# Reading a minibinder interface, substitution by substitution

The target is a cytoplasmic protein from Salmonella enterica, or possibly one domain of it. The binding site centres on a hydrophobic loop carrying F20, L21 and W22, with F47 and F48 on a second loop. Around them lie M1, the strand residues K2, T17, S18, G19 and I49, and the helical R24.

Target sequence: MKIEYQEGGAESRLVITSGFLWWRKHIRLVDEILLRVPELRAVSEGFFIVTTTVSGFAADVLQAEMIVEGLGYKVMNAEMIHNSCMEADK

Starting binder, a three-helix design of 73 residues: SDEEAGMSLRVFKRAVEAIKEEGAESPAEMARVAREAAEEYLRENGYLDEVDEESLRMVWEMAAEQVERERAQ

Predicted structure:
Amino acid sequence: MKIEYQEGGAESRLVITSGFLWWRKHIRLVDEILLRVPELRAVSEGFFIVTTTVSGFAADVLQAEMIVEGLGYKVMNAEMIHNSCMEADK
Amino acid sequence: SDEEAGMSLRVFKRAVEAIKEEGAESPAEMARVAREAAEEYLRENGYLDEVDEESLRMVWEMAAEQVERERAQ
Repeated sequence: MKIEYQEGGAESRLVITSGFLWWRKHIRLVDEILLRVPELRAVSEGFFIVTTTVSGFAADVLQAEMIVEGLGYKVMNAEMIHNSCMEADK
Repeated sequence: SDEEAGMSLRVFKRAVEAIKEEGAESPAEMARVAREAAEEYLRENGYLDEVDEESLRMVWEMAAEQVERERAQ
């Protein structure tokens, strides 16, 4: 399971990617997030590789990040932060 | 990790290959061959005890269905 935080302008996202053979674990995590942070919304895509995008206000998405980190998952930082730094240098 | 993310598709492809290699034709034989190949592939890669059994069954059943679709064309 791979989890990435993506900061955006109006909304932020927590992107959760799993192989289908770990579907039960994937859905339990998404359901836990939505239960504890009901302001968020989730959209899932794919079959053999399932990607769920959990989106909403930055404060709510950061709360979701803390929840998944508290469960022992590692959250990757969004490449958008690196791209902003690279744009400033270039 | 990246290995885990791609594992489900690789298991599916391995199961399809196994049905074709053995020449399994009946639905029961195709399901058995697909199941055995999927389980062996996961065992060899160390994931058999980690995956969801229901999801694994769906993957090998899809492999048998894929072969049936190809043969019907």

All structures and outcomes here are computed, and no affinity has been measured. Each step substitutes residues in the incumbent, the best binder so far, and is judged against it.

## Step 1

Problem: Binder M7, in helix 1, rests against target W22, and L42, in helix 2, against target L21. Are M7I and L42Y predicted to make the binder stick better?

Solution: No, predicted binding is far worse, and the variant cannot be placed reliably. Tyrosine may crowd L21, or branched isoleucine may fit W22 poorly. The starting design stays.

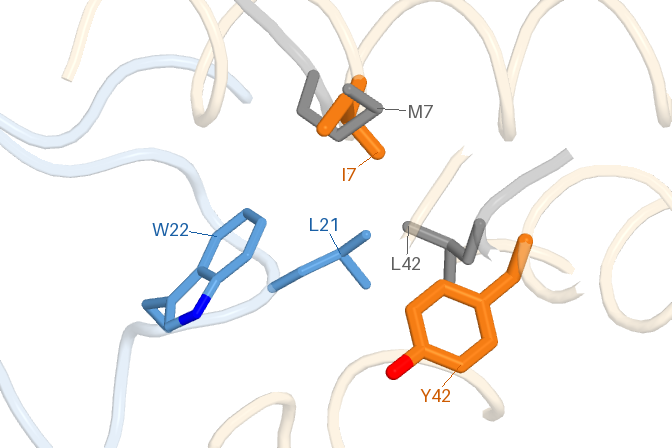
M7I and L42Y beside target L21 and W22, with old side chains gray, new ones orange and target residues blue. The close-ups each come from a single predicted structure, whose polar contacts are dashed; the text goes by what most predictions agree on, which may be fewer bonds.

## Step 2

Problem: In helix 3, L56 touches target L21 and M62 touches target F47. Which way does predicted affinity move with L56W and M62Y?

Solution: Sharply downward, with no trustworthy pose. Two bulky rings may be more than this face can accommodate.

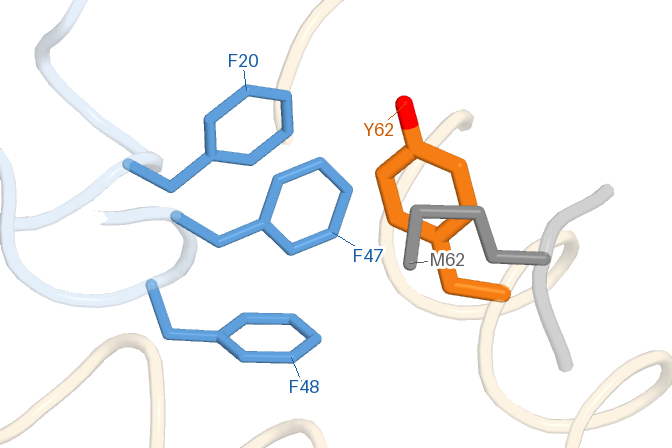
M62Y with target F20, F47 and F48.

## Step 3

Problem: The binder's loop residues S1 and E50 only graze target M1 and W22, respectively. Do S1Y and E50Y make the modelled association less stable?

Solution: Yes, much less stable, and the binding mode becomes uncertain. Such faint original contacts do not explain the loss.

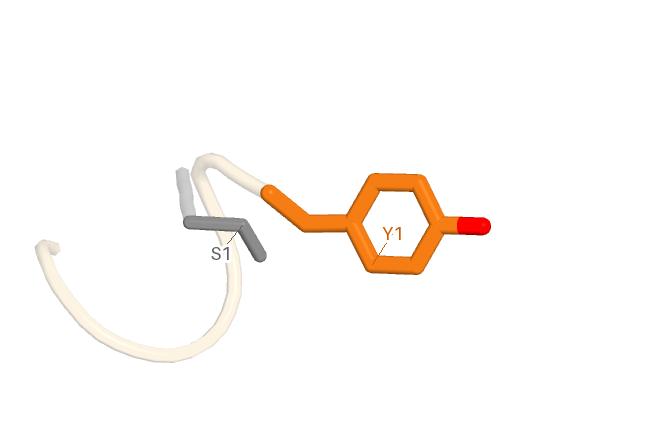
S1Y, with no target residue close enough to draw.

## Step 4

Problem: In helix 3, V59 meets target F20 and L21, while W60 has no lasting target contact. Would a V59L, W60V variant be expected to beat the incumbent?

Solution: Probably not; they come out about even, and the incumbent stays. L59 keeps the same partners, V60 remains off the interface, and binder S8 gains contact with target G19. Either both substitutions matter little or their effects cancel.

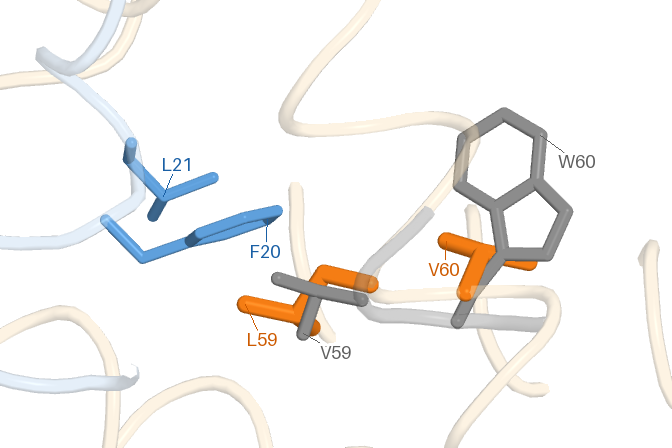
V59L and W60V with target F20 and L21.

## Step 5

Problem: S8, in helix 1, nestles against target F20 and L21 and hydrogen-bonds to their backbone. Binder L42 also touches L21. In your view, do S8L and L42I improve predicted binding?

Solution: No, they make it far worse, and no convincing complex emerges. Leucine lacks serine's hydroxyl and needs more room, a plausible cause, although L42I may contribute.

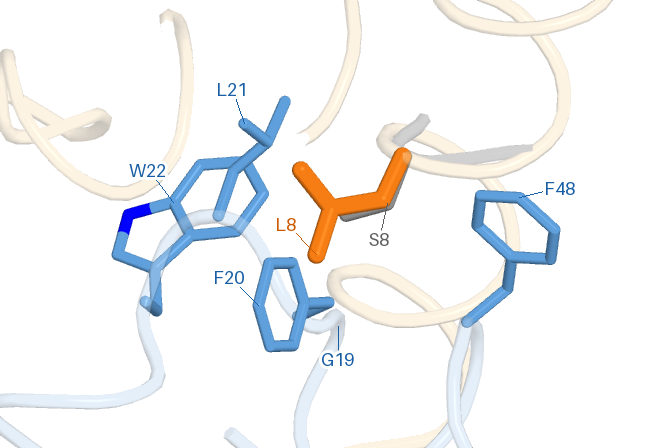
S8L, laid onto the earlier design's pose, with target G19, F20, L21, W22 and F48.

## Step 6

Problem: E4, in helix 1, hydrogen-bonds to the backbone of target M1. Both E4 and the binder's loop residue Y47 lie against target W22. Where does predicted affinity go with E4V and Y47M?

Solution: Downward. M47 still meets W22, but V4 only brushes target M1, G19 and W22. Short, nonpolar valine cannot supply glutamate's hydrogen bond, which probably accounts for some of the loss.

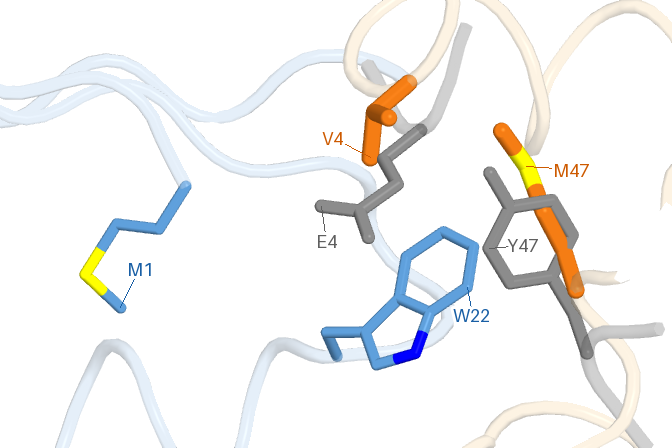
E4V and Y47M with target M1 and W22.

## Step 7

Problem: Binder L42 contacts target L21, and S55, in helix 3, sits against target F20 and L21. Are L42Y and S55L predicted to destabilize the association?

Solution: Yes, severely, leaving no dependable pose. Both enlarge side chains next to L21, so crowding is a reasonable guess.

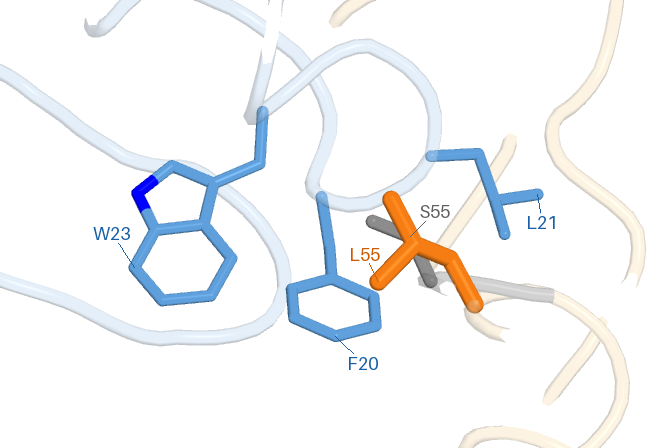
S55L with target F20, L21 and W23.

## Step 8

Problem: Binder E4 and Y47 both contact target W22, and E4 bonds to the backbone of target M1. If built, would an E4Y, Y47N variant be expected to outbind the incumbent?

Solution: Probably not; it falls short. Y4 touches W22 but loses the M1 bond, and the smaller N47 hardly reaches W22. A new backbone hydrogen bond between binder E50 and W22 apparently cannot compensate.

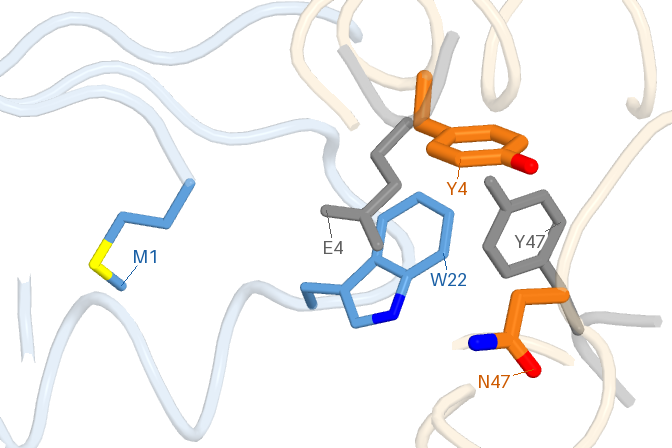
E4Y and Y47N with target M1 and W22.

## Step 9

Problem: In helix 3, M58 leans on target F20, and V59 on target F20 and L21. Do M58Y and V59F give a tighter predicted grip?

Solution: No, a weaker one. Both keep their partners, while Y58 adds target F47 and F59 adds target F48. The added contacts do not explain the drop, though rigid rings may fit awkwardly here.

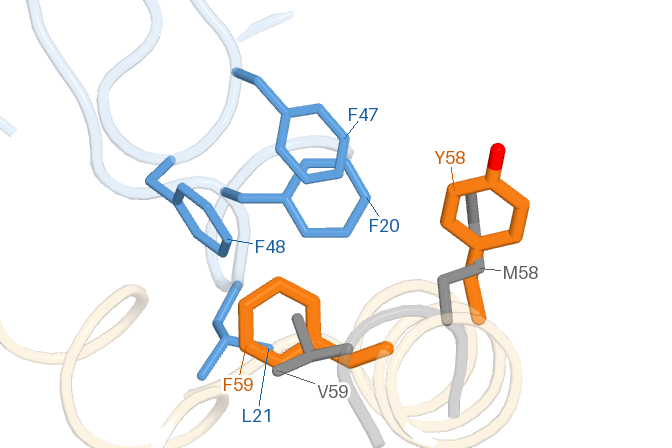
V59F and M58Y with target F20, L21, F47 and F48.

## Step 10

Problem: Binder V59 touches target F20 and L21, whereas E68, further along helix 3, has no persistent target contact. Which direction does predicted affinity take with V59I and E68L?

Solution: Upward, and both substitutions enter the incumbent. I59 has the same partners, and L68 stays off the interface. Isoleucine's extra carbon may fill the hydrophobic space better, but an indirect effect of E68L remains possible.

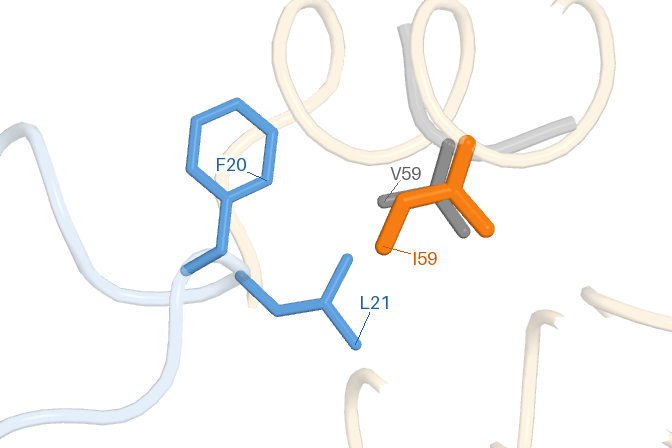
V59I with target F20 and L21.

## Step 11

Problem: Binder S55 and I59 both press against target F20 and L21. Do S55A and I59L make the modelled complex less stable?

Solution: No, it becomes more stable, and both are carried forward. A55 keeps serine's partners, while L59 now spans target F20, L21, F47 and F48. Alanine is small, nonpolar and helix-friendly, and leucine bridges both target loops. L59 had neither this reach nor a net benefit in step 4, so its surroundings probably matter.

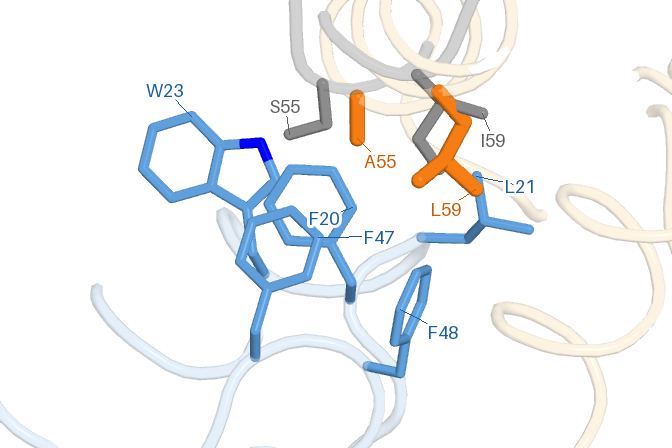
I59L and S55A with target F20, L21, W23, F47 and F48.

## Step 12

Problem: Binder M7 lies against target W22, and M62 against target F47. Would an M7W, M62Y variant be expected to beat the incumbent?

Solution: Probably not; it falls short. Each ring keeps its methionine's partner, but binder L59 loses target F47 and F48. Nearby Y62 may hold that loop away from the leucine.

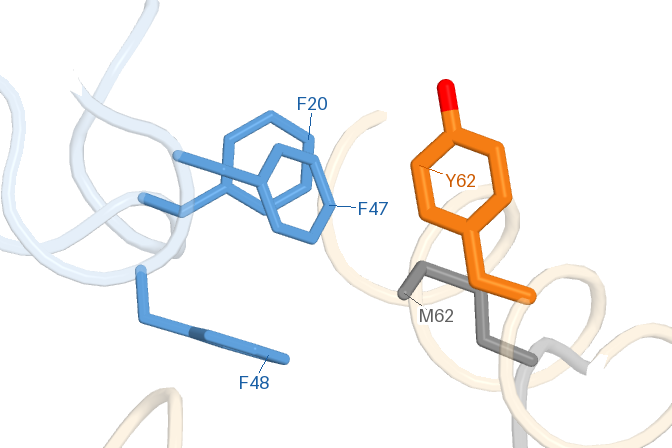
M62Y with target F20, F47 and F48.

## Step 13

Problem: A5, in helix 1, only skims target G19, F48 and I49. R69, in helix 3, has no stable target contact. Would you predict better binding with A5L and R69E?

Solution: Yes, predicted binding improves, and both join the incumbent. L5 settles against target K2, T17 and S18, apparently covering strand surface that alanine cannot reach. E69 stays off the interface, making L5 the likelier contributor, though it is not tested alone.

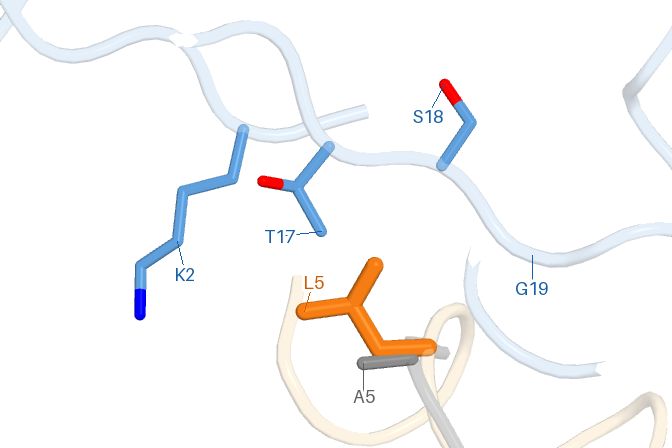
A5L with target K2, T17, S18 and G19.

## Step 14

Problem: F12, in helix 1, meets target F48, and binder L56 meets target L21. How does predicted affinity respond to F12L and L56F?

Solution: It falls. L12 keeps F48, which binder M62 now also touches, but F56 scarcely contacts L21. Binder L42 loses L21 too, and L59 loses target F47. The ring at 56 may disturb the snug fit around L21.

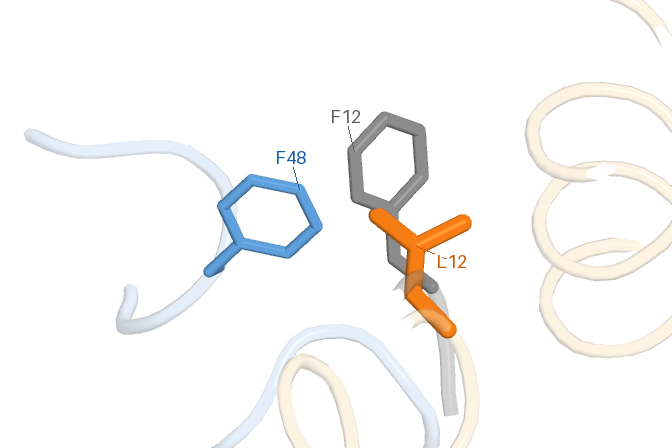
F12L with target F48.

## Step 15

Problem: Binder L5 covers target K2, T17 and S18, while E50 just grazes target W22. Do L5Q and E50H weaken the modelled association?

Solution: Yes, it becomes less stable. Q5 retains only T17, while H50 makes a backbone hydrogen bond with W22. Polar glutamine seems to cover the strands less well than leucine.

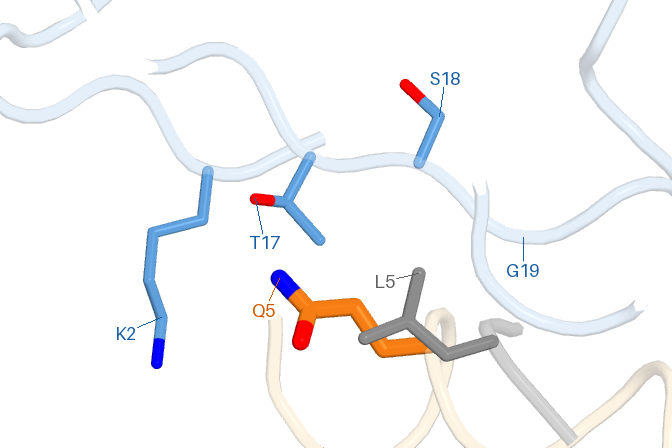
L5Q with target K2, T17, S18 and G19.

## Step 16

Problem: Binder L5 contacts target K2, T17 and S18, and E54, in helix 3, forms a salt bridge with target R24. Is an L5Y, E54Q variant predicted to outdo the incumbent?

Solution: No, it falls short. Y5 touches K2 and T17 and hydrogen-bonds to K2's backbone, but loses S18. Neutral Q54 only hydrogen-bonds to R24, and binder D2 loses its salt bridge with K2. The lost charge pairs probably outweigh the gains, which include binder A55 touching target W23.

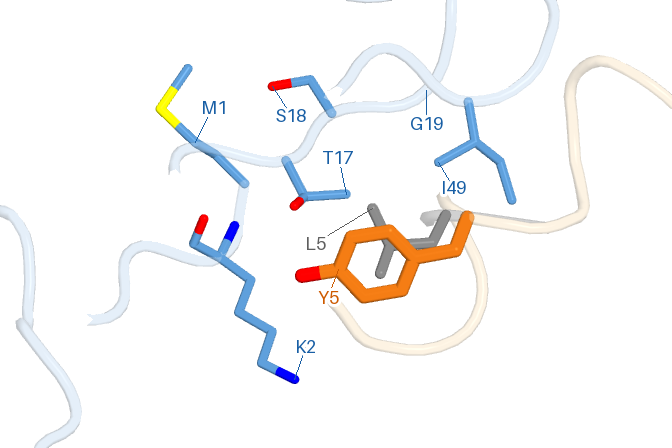
L5Y with target M1, K2, T17, S18, G19 and I49.

## Step 17

Problem: Binder L5 rests on target K2, T17 and S18, and L59 on target F20, L21, F47 and F48. Should L5Y and L59Y make the binder stick better in the model?

Solution: No, predicted binding is far worse, and the pose is unresolved. Y5 allows a pose in step 16, so suspicion falls on Y59, which would push a large ring and a hydroxyl into a hydrophobic cluster.

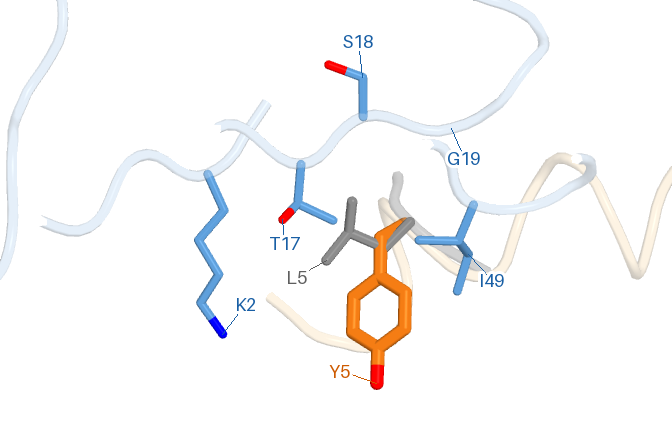
L5Y, laid onto the earlier design's pose, with target K2, T17, S18, G19 and I49.

## Step 18

Problem: Binder L56 touches target L21, and L59 bridges target F20, L21, F47 and F48. Which way do L56I and L59V move predicted affinity?

Solution: Downward. I56 still meets L21, but V59 keeps only F20. Valine appears too short to span both loops.

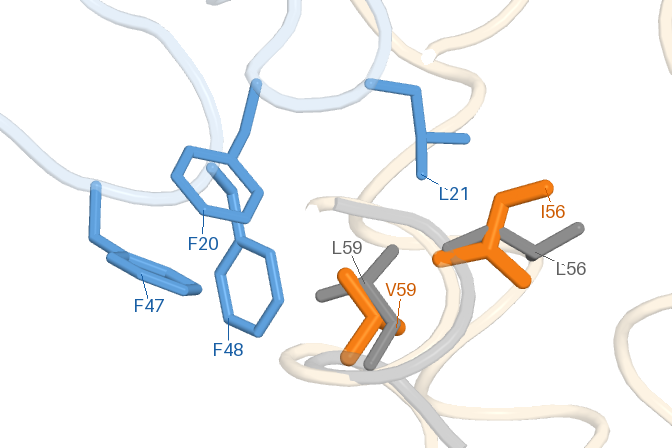
L59V and L56I with target F20, L21, F47 and F48.

## The resulting design

The best design comes from step 13 and carries A5L, S55A, V59L, E68L and R69E. Its modelled interface is confident, and its predicted binding is far better than the starting design's.

Final sequence: SDEELGMSLRVFKRAVEAIKEEGAESPAEMARVAREAAEEYLRENGYLDEVDEEALRMLWEMAAEQVLEERAQ

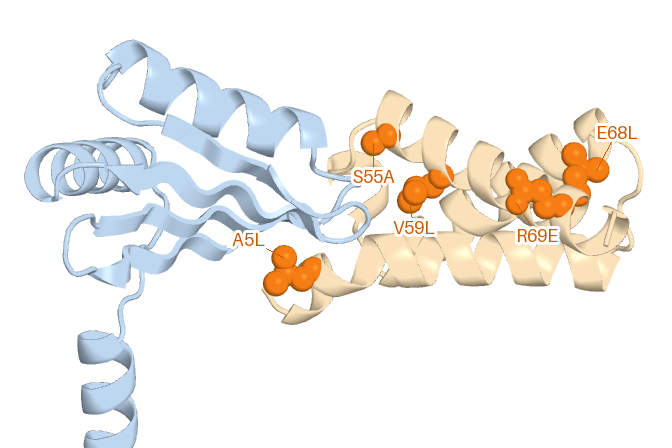
The whole final complex, with the target pale blue, the binder pale orange and side chains that differ from the start as orange spheres.

## What this target wants

Every step pairs two substitutions, so preferences at single positions are inferences. The predictions favor a close-fitting hydrophobic cradle for target F20 and L21, built from binder V11, L42, V51, A55, L56, M58 and L59. Position 55 does best small, and leucine at 59 can also reach target F47 and F48, alongside binder L9, F12 and M62. Binder M7 and Y47 cover target W22, and leucine at 5 extends the interface onto the strands.

The predictions also favor keeping the polar anchors. Binder E4 bonds to the backbone of target M1, S8 to that of F20 and L21, and D52 to that of L21. Acidic binder D2 pairs with target K2, and D52 and E54 with target R24.

The main thing to avoid is excess bulk, since every variant introducing an aromatic ring at 42, 56, 58, 59 or 62, or leucine at 8 or 55, is predicted to bind worse. Losing the anchors also accompanies weaker predicted binding, and extra contacts alone do not guarantee a gain.